Scientist: Which surface of the target does this nanobody cover? The target is a BON domain-containing protein from Pirellulales.

Target sequence: MNPSMERTGTISSNRVAEAARARLRNHPHPPIQEISCECDTEGRLVLRGRLPSYYLKQLAQTAVARLPGVEQVLNETEVVRRTV

Starting binder: DVQLVESGGGLVQPGGSLRLSCAASGRTSSIFAMGWFRQAPGKEREFVVAIFSNGDTDDAVSLEGRFTISRDNAKNTVYLQINSLRPEDTAVYYCASLTYNPVAVDPSKSFKEYWGQGTLVTVSS

Co-folded model of the target and the binder:
């Protein structure tokens, strides 16, 4: 592995994850603001957390999918119903 | 690209019913989903219900069966039927859509969300 890719990949994945967290944290829908993410050195971004709908699950993925450095989104958020 | 106009809000008595409408115009053929959110005074906006282009409804919200979404494709309009209204249902109700972004290589990764202006539902206490 060339030194530039190894160092850049680690730094790049941290910067990608921080950019994704910022997009989620600033999202207009409050439940999406609570979604966490991690990014590996190959640009695979994993979303985790709970959302009240599949509508919001789709929107959370869209919010981060086109960020530079994101090669794939694994949407592991769980859709949970609200109870009274 | 897509415009949403809500109507049907107003003042109602507890136990009453309302039907809210959301008419879509513009690039309506690109709509993937339409849905309803609400925001009560001092509260965060919350998801209520949605319907997808294939006709499936989003079952993630359980409001005791009092909220039902339906669609009239000929009019590009979705409806929210609210039954057995309670004072806690008082809120501004917003229509929203997820619409495919035409410039995306993978449309499933690039939705744009559009919002209506909101319609106020007040349930007297």
């Amino acid at each position: 592995m060339n030194p530039s890719m190894e160092r850049t990949g680690t730094i790049s994945s941290n910067r990608v994850a921080e950019a994704a967290r910022a997009r989620l944290r600033n999202h207009p829908h409050p439940p999406i603001q609570e979604i966490s993410c991690e990014c590996d050195t190959e640009g695979r971004l994993v979303l985790r957390g709970r959302l009240p709908s599949y509508y919001l699950k789709q929107l959370a993925q869209t919010a981060v999918a086109r960020l530079p450095g994101v090669e794939q989104v694994l949407n592991e958020t769980e859709v949970v119903r609200r109870t009274v | 690209d897509v415009q949403l106009v809500e109507s049907g809000g107003g003042l109602v008595q507890p136990g009453g019913s309302l039907r809210l409408s959301c008419a879509a115009s513009g690039r309506t053929s690109s709509i993937f989903a339409m849905g309803w959110f609400r925001q009560a005074p001092g509260k965060e906006r919350e998801f209520v219900v949605a319907i997808f282009s294939n006709g499936d409804t989003d079952d993630a919200v359980s409001l005791e069966g009092r909220f039902t979404i339906s669609r009239d494709n000929a009019k590009n309009t979705v409806y929210l039927q609210i039954n057995s209204l309670r004072p806690e249902d008082t809120a501004v109700y917003y229509c929203a859509s997820l619409t495919y972004n035409p410039v995306a290589v993978d449309p499933s990764k690039s939705f744009k969300e559009y919002w209506g202006q909101g319609t106020l539902v007040t349930v007297s206490s």

Colleague: A mostly helical patch around target Y54, Y55, L59 and T62, together with H29 and P30. All structures and binding effects here come from computation, not measurement. Numbering is sequential along each chain, without an antibody scheme.

Scientist: Call the best binder so far the reference. Would the binder substitutions Y100->P and S110->G hurt its grip?

Colleague: No, they are predicted to improve it, and both carry forward. In CDR3, position 100 has no steady contact either way, while glycine keeps serine's faint touch on target T62 but not R66. These contacts don't explain the gain.

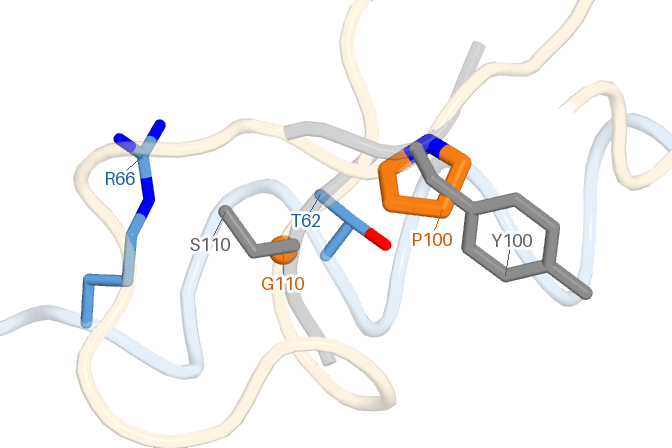
S110->G and Y100->P with target T62 and R66; old side chains are gray, new ones orange and target residues blue. Each close-up shows one of several predicted models, with close polar atoms joined by dashes; the text counts only contacts that most of the models share.

Scientist: Should the S97->R, F111->I mutant bind worse than this new reference?

Colleague: Yes, far worse, with no reliable pose predicted. In CDR3, S97 grazes target Y55 and F111 rests on target T62. Arginine may crowd the interface, or isoleucine may replace the ring poorly.

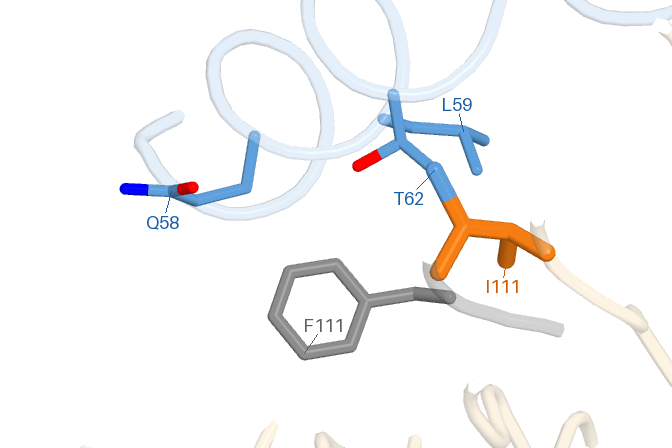
F111->I with target Q58, L59 and T62.

Scientist: Does the F32->T, D58->W mutant lose affinity?

Colleague: Yes, predicted affinity drops sharply. F32 in CDR1 lies against target Q58, and D58 in CDR2 hydrogen-bonds to the backbone of target Y54 and Y55. The mutant sits differently, with threonine bonding to target H29 and tryptophan against target R23, H27, T62 and A63. Losing the aspartate may release an anchor.

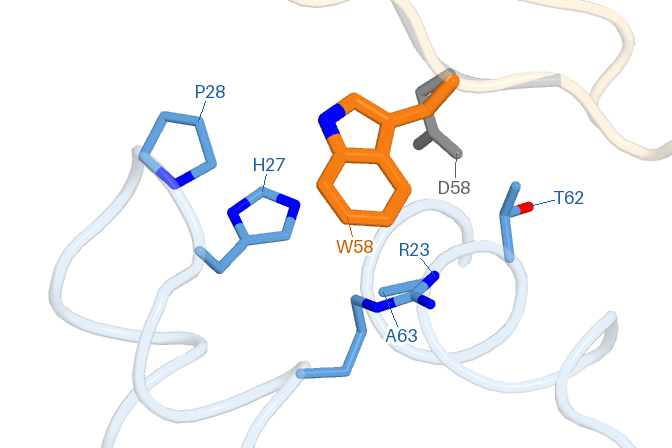
D58->W with target R23, H27, T62 and A63, the old binder laid onto the new pose.

Scientist: Would L98->Q, N101->L and E113->D hurt the grip?

Colleague: Yes, they should weaken it greatly, and no convincing pose emerges. In CDR3, L98 contacts target Y55 and Q58, E113 hydrogen-bonds to target H29 and Y55, and N101 only brushes target R66. Glutamine may be too polar for that packing, or aspartate too short for those bonds.

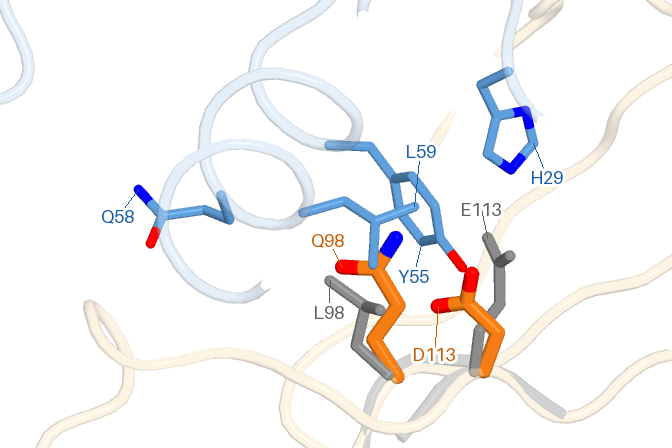
E113->D and L98->Q with target H29, Y55, Q58 and L59.

Scientist: In deciding what to keep, should we expect worse binding from D58->S, A96->W and S97->T?

Colleague: Yes, far worse, and the predicted placement is uncertain. Serine may not reproduce binder D58's bonds to the target backbone. Binder A96 and S97 both skim target Y55, where tryptophan may not fit.

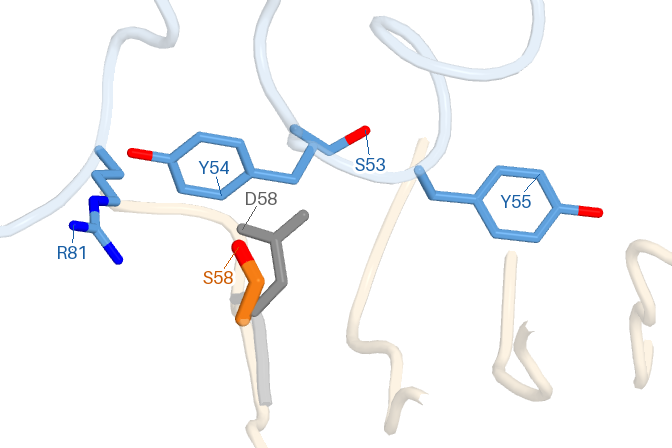
D58->S with target S53, Y54, Y55 and R81.

Scientist: Does L98->Y with G110->H lose affinity?

Colleague: Yes, the computed loss is large, leaving no dependable pose. Rings replace the leucine against target Y55 and Q58 and the glycine beside target T62. Either could disturb the fit.

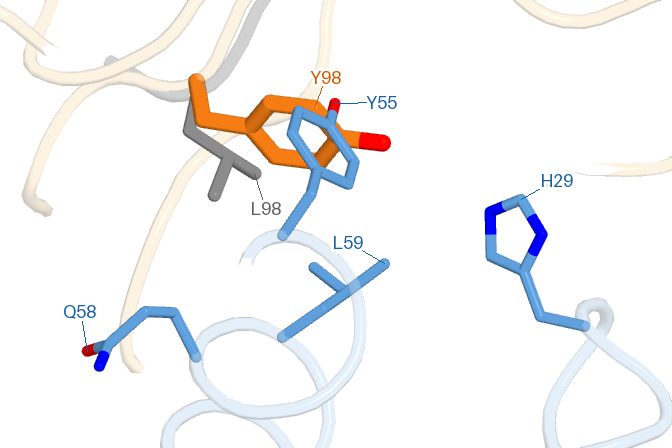
L98->Y with target H29, Y55, Q58 and L59.

Scientist: Would F32->L with G110->D loosen the binder's hold?

Colleague: Yes, severely, in the prediction. Aspartate gains a salt bridge to target R66, but leucine loses the phenylalanine's contact with target Q58, and binder E113 comes off target L59. A new charge pair doesn't guarantee a better interface.

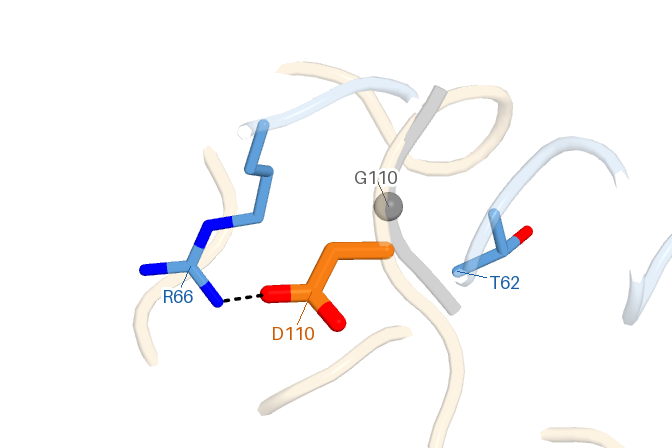
G110->D with target T62 and R66.

Scientist: Should the F32->L, A50->Q, S97->T mutant bind worse than the reference?

Colleague: Yes, it is expected to bind far worse, without a settled pose. A50 in CDR2 sits against target Y55, where glutamine may lack room. But the ring on target Q58 also goes, and threonine adds a branch near Y55, so the cause is unclear.

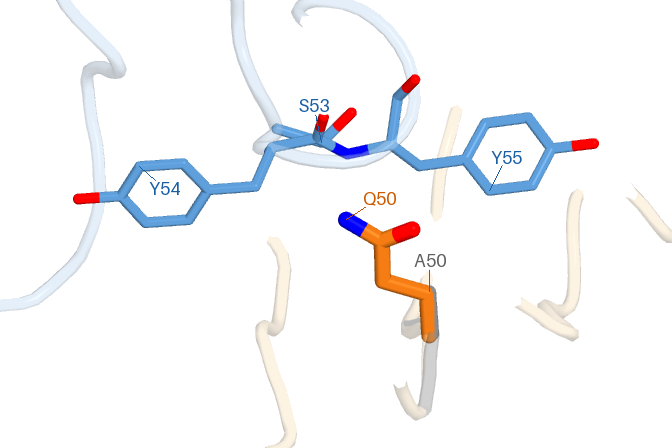
A50->Q with target S53, Y54 and Y55.

Scientist: Does V103->G with G110->D lose affinity?

Colleague: No, predicted affinity is about the same, and the reference stays. CDR3 position 103 loses its slight touch on target R66, which aspartate again bridges. Binder K109 gains contact with target Q61, and binder F111 a backbone hydrogen bond to target T62. Since G110->D is tolerated here, F32->L looks the likelier culprit in their earlier pairing.

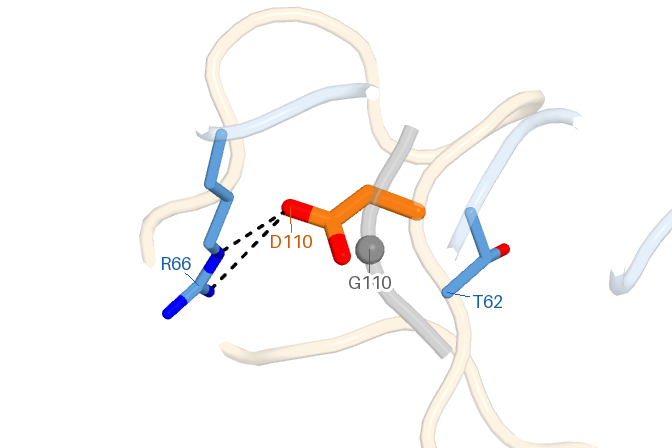
G110->D with target T62 and R66.

Scientist: Would L98->I, V103->F and E113->L hurt the grip?

Colleague: Yes, modelled binding is much weaker, with no trustworthy pose. Leucine cannot make glutamate's hydrogen bonds to target H29 and Y55. Isoleucine's different branching against Y55, or the new ring near target R66, may also contribute.

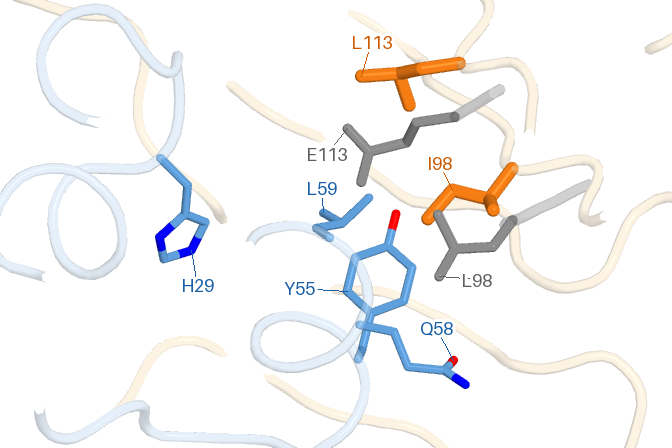
E113->L and L98->I with target H29, Y55, Q58 and L59.

Scientist: Should S97->K with L98->M bind worse than the reference?

Colleague: Yes, far worse by prediction. Lysine only grazes target Y55, as serine does. Methionine keeps target Y55 but trades Q58 for L59, which binder E113 stops touching. These modest shifts don't fully explain so large a drop.

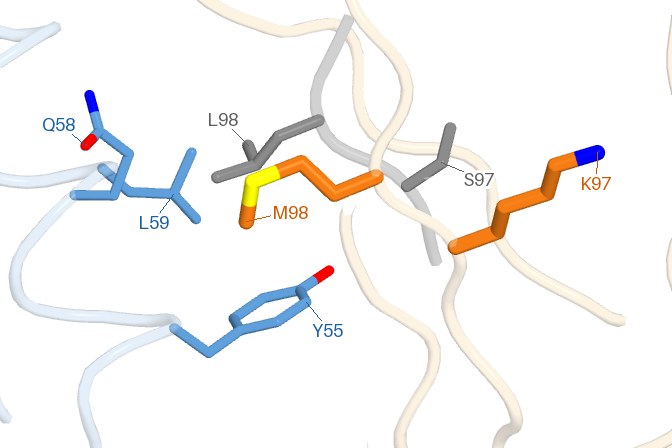
L98->M and S97->K with target Y55, Q58 and L59.

Scientist: Does D59->T with F111->Y cost affinity?

Colleague: Yes, computed affinity falls. In CDR2, threonine loses aspartate's light contact with target P52 and R81, and perhaps an attraction to that arginine. Tyrosine shifts its packing from target T62 to Q58, while its backbone bonds to T62. Neither effect is isolated.

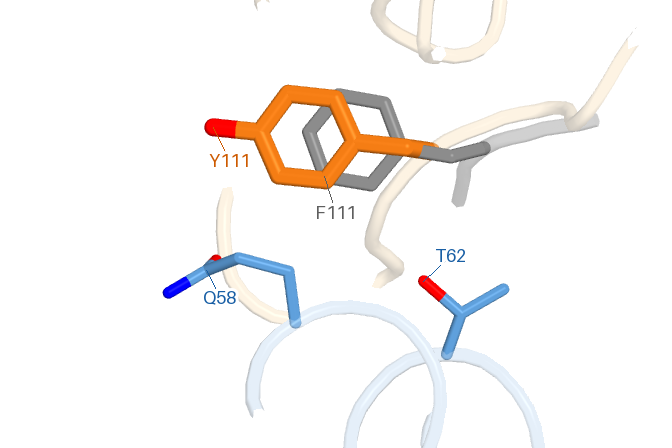
F111->Y with target Q58 and T62.

Scientist: Would A96->I, K109->H and G110->I weaken the hold?

Colleague: Yes, the expected weakening is large, and the pose is unresolved. K109 in CDR3 lies on target A65 and bonds to target E71's backbone, which histidine may not reach. The isoleucines also add bulk near target Y55 and T62.

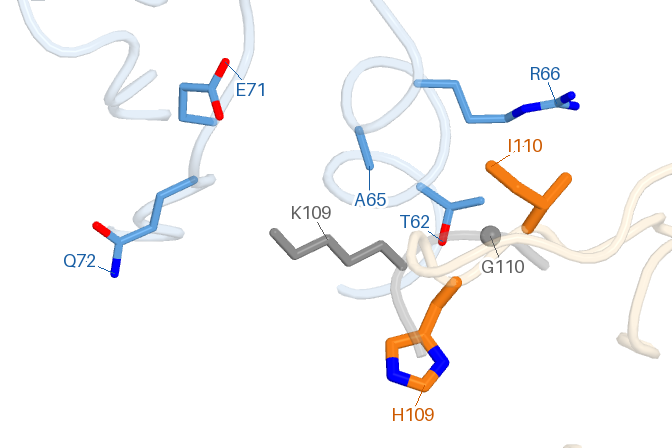
K109->H and G110->I with target T62, A65, R66 and E71.

Scientist: Should the F52->M, T99->V, V105->S mutant bind worse than the reference?

Colleague: No, it is predicted to bind better, and all three carry forward. In CDR2, methionine keeps phenylalanine's contacts with target Y54 and Y55, while CDR3 positions 99 and 105 have no steady contact before or after. Binder F47 moves from target Y55 to P52 and L56. Binder D58 stops packing against target Y54, and binder D59 gains a salt bridge to target R82. Flexible methionine may permit this resettling, though the other substitutions could act through loop shape.

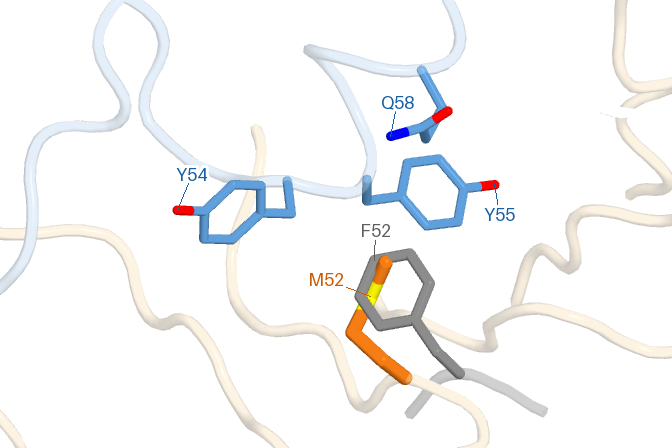
F52->M with target Y54, Y55 and Q58.

Scientist: Does L98->V with G110->Y lose affinity against that reference?

Colleague: Yes, much of the predicted affinity goes, along with any clear pose. Valine may be too short to span target Y55 and L59 as leucine does, and tyrosine may crowd target T62.

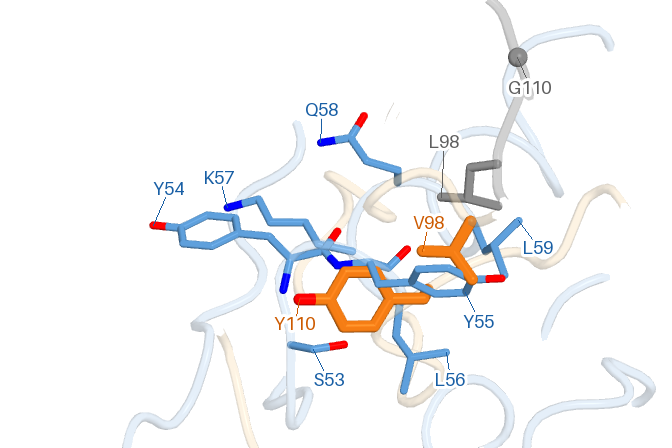
L98->V and G110->Y with target Y55, Q58, L59 and their neighbours.

Scientist: Would L98->V with F111->Y hurt the grip?

Colleague: Yes, badly in the model, which finds no firm placement. Binder F111 now leans on target Q58, its backbone bonded to target T62. The added hydroxyl might interfere, but the shortened leucine, shared with the previous mutant, is also suspect.

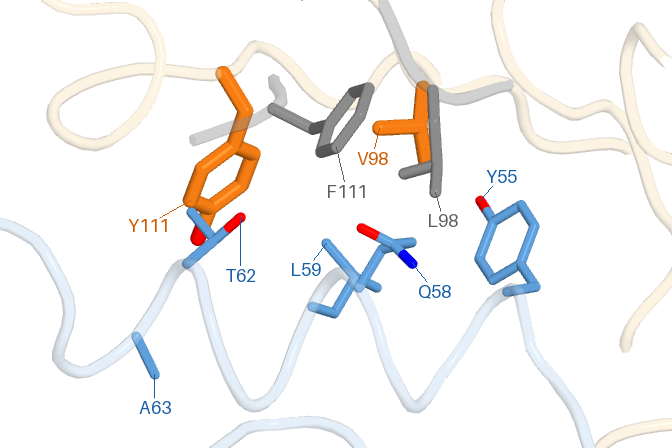
F111->Y and L98->V with target Y55, Q58, L59 and T62.

Scientist: Should we expect D58->F with L98->F to bind worse?

Colleague: Yes, far worse, with no credible pose computed. Binder D58 now bonds to target Y54's backbone and forms a salt bridge with target R81; a phenyl ring can do neither. The second ring may fit poorly against target Y55 and L59.

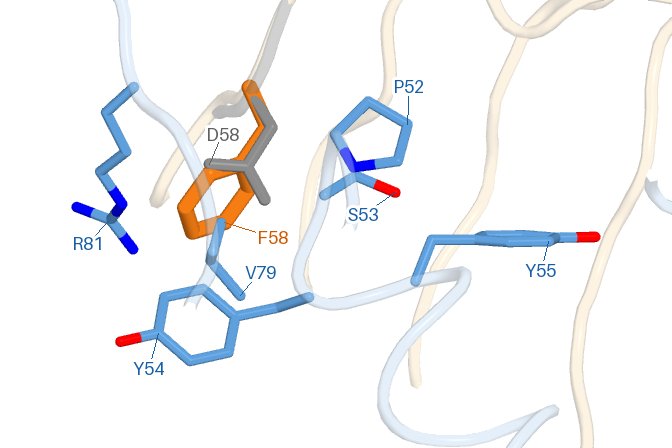
D58->F with target S53, Y54 and R81.

Scientist: Does M52->E with P100->Y lose affinity?

Colleague: Yes, a large loss is predicted, and the pose is doubtful. Glutamate puts a charge where methionine meets the rings of target Y54 and Y55, which is probably costly. Binder P100 has no steady contact, but restoring tyrosine could loosen CDR3.

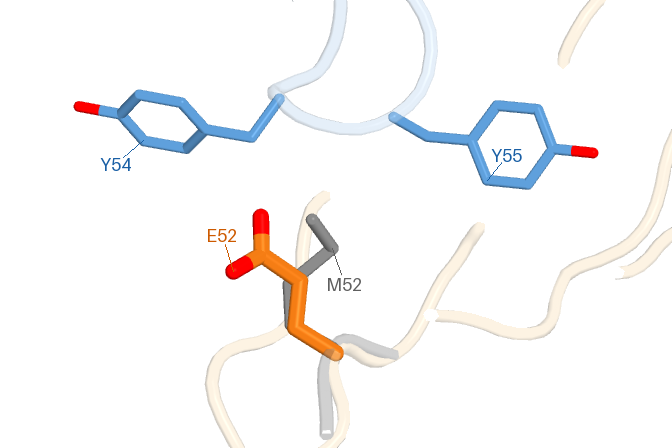
M52->E with target Y54 and Y55.

Scientist: Would G35->K, D58->E and L98->I hurt the grip?

Colleague: Yes, modelled binding weakens greatly, with no well-defined pose. Lysine adds bulk and charge where the CDR1 glycine skims target Y55. Glutamate keeps aspartate's charge but may overreach target Y54 and R81, and isoleucine changes the shape offered to target Y55 and L59.

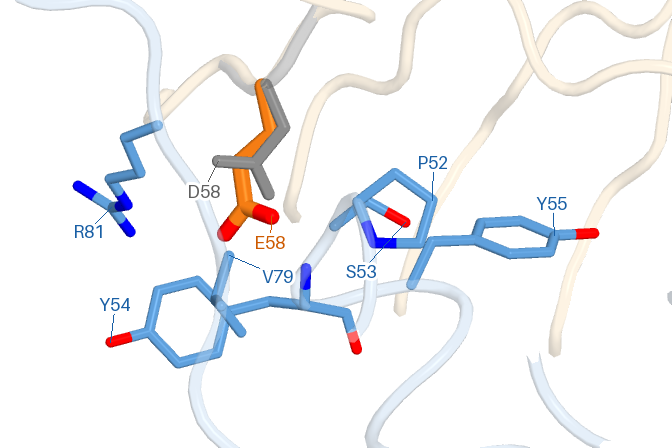
D58->E with target S53, Y54 and R81.

Scientist: Which design comes out best overall?

Colleague: The one carrying F52->M, T99->V, Y100->P, V105->S and S110->G. It is predicted to bind far better than the start, with a confidently modelled interface.

Final binder: DVQLVESGGGLVQPGGSLRLSCAASGRTSSIFAMGWFRQAPGKEREFVVAIMSNGDTDDAVSLEGRFTISRDNAKNTVYLQINSLRPEDTAVYYCASLVPNPVASDPSKGFKEYWGQGTLVTVSS

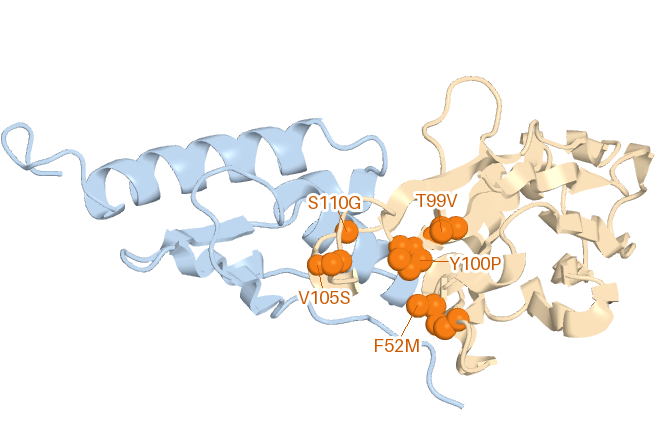
The final complex, target pale blue and binder pale orange, with side chains that differ from the start as orange spheres.

Scientist: So what does this target want from a binder?

Colleague: The predictions favor a nonpolar cradle for target Y55, made of small A33 and A50 and larger F37, M52 and L98 on the binder. Around it, binder rings F32 and F111 meet target Q58, binder F47 covers target P52, S53 and L56, and binder W115 meets target H29. Acidic side chains supply the polar anchors: binder E113 for target H29 and Y55, binder D58 for the target's Y54 backbone and R81, and binder D59 for target R82.

The predictions disfavor added bulk or charge around target Y55, and replacing binder D58, L98, F111 or E113, even with close relatives. Every mutant combines substitutions, so these preferences at single positions remain inferences.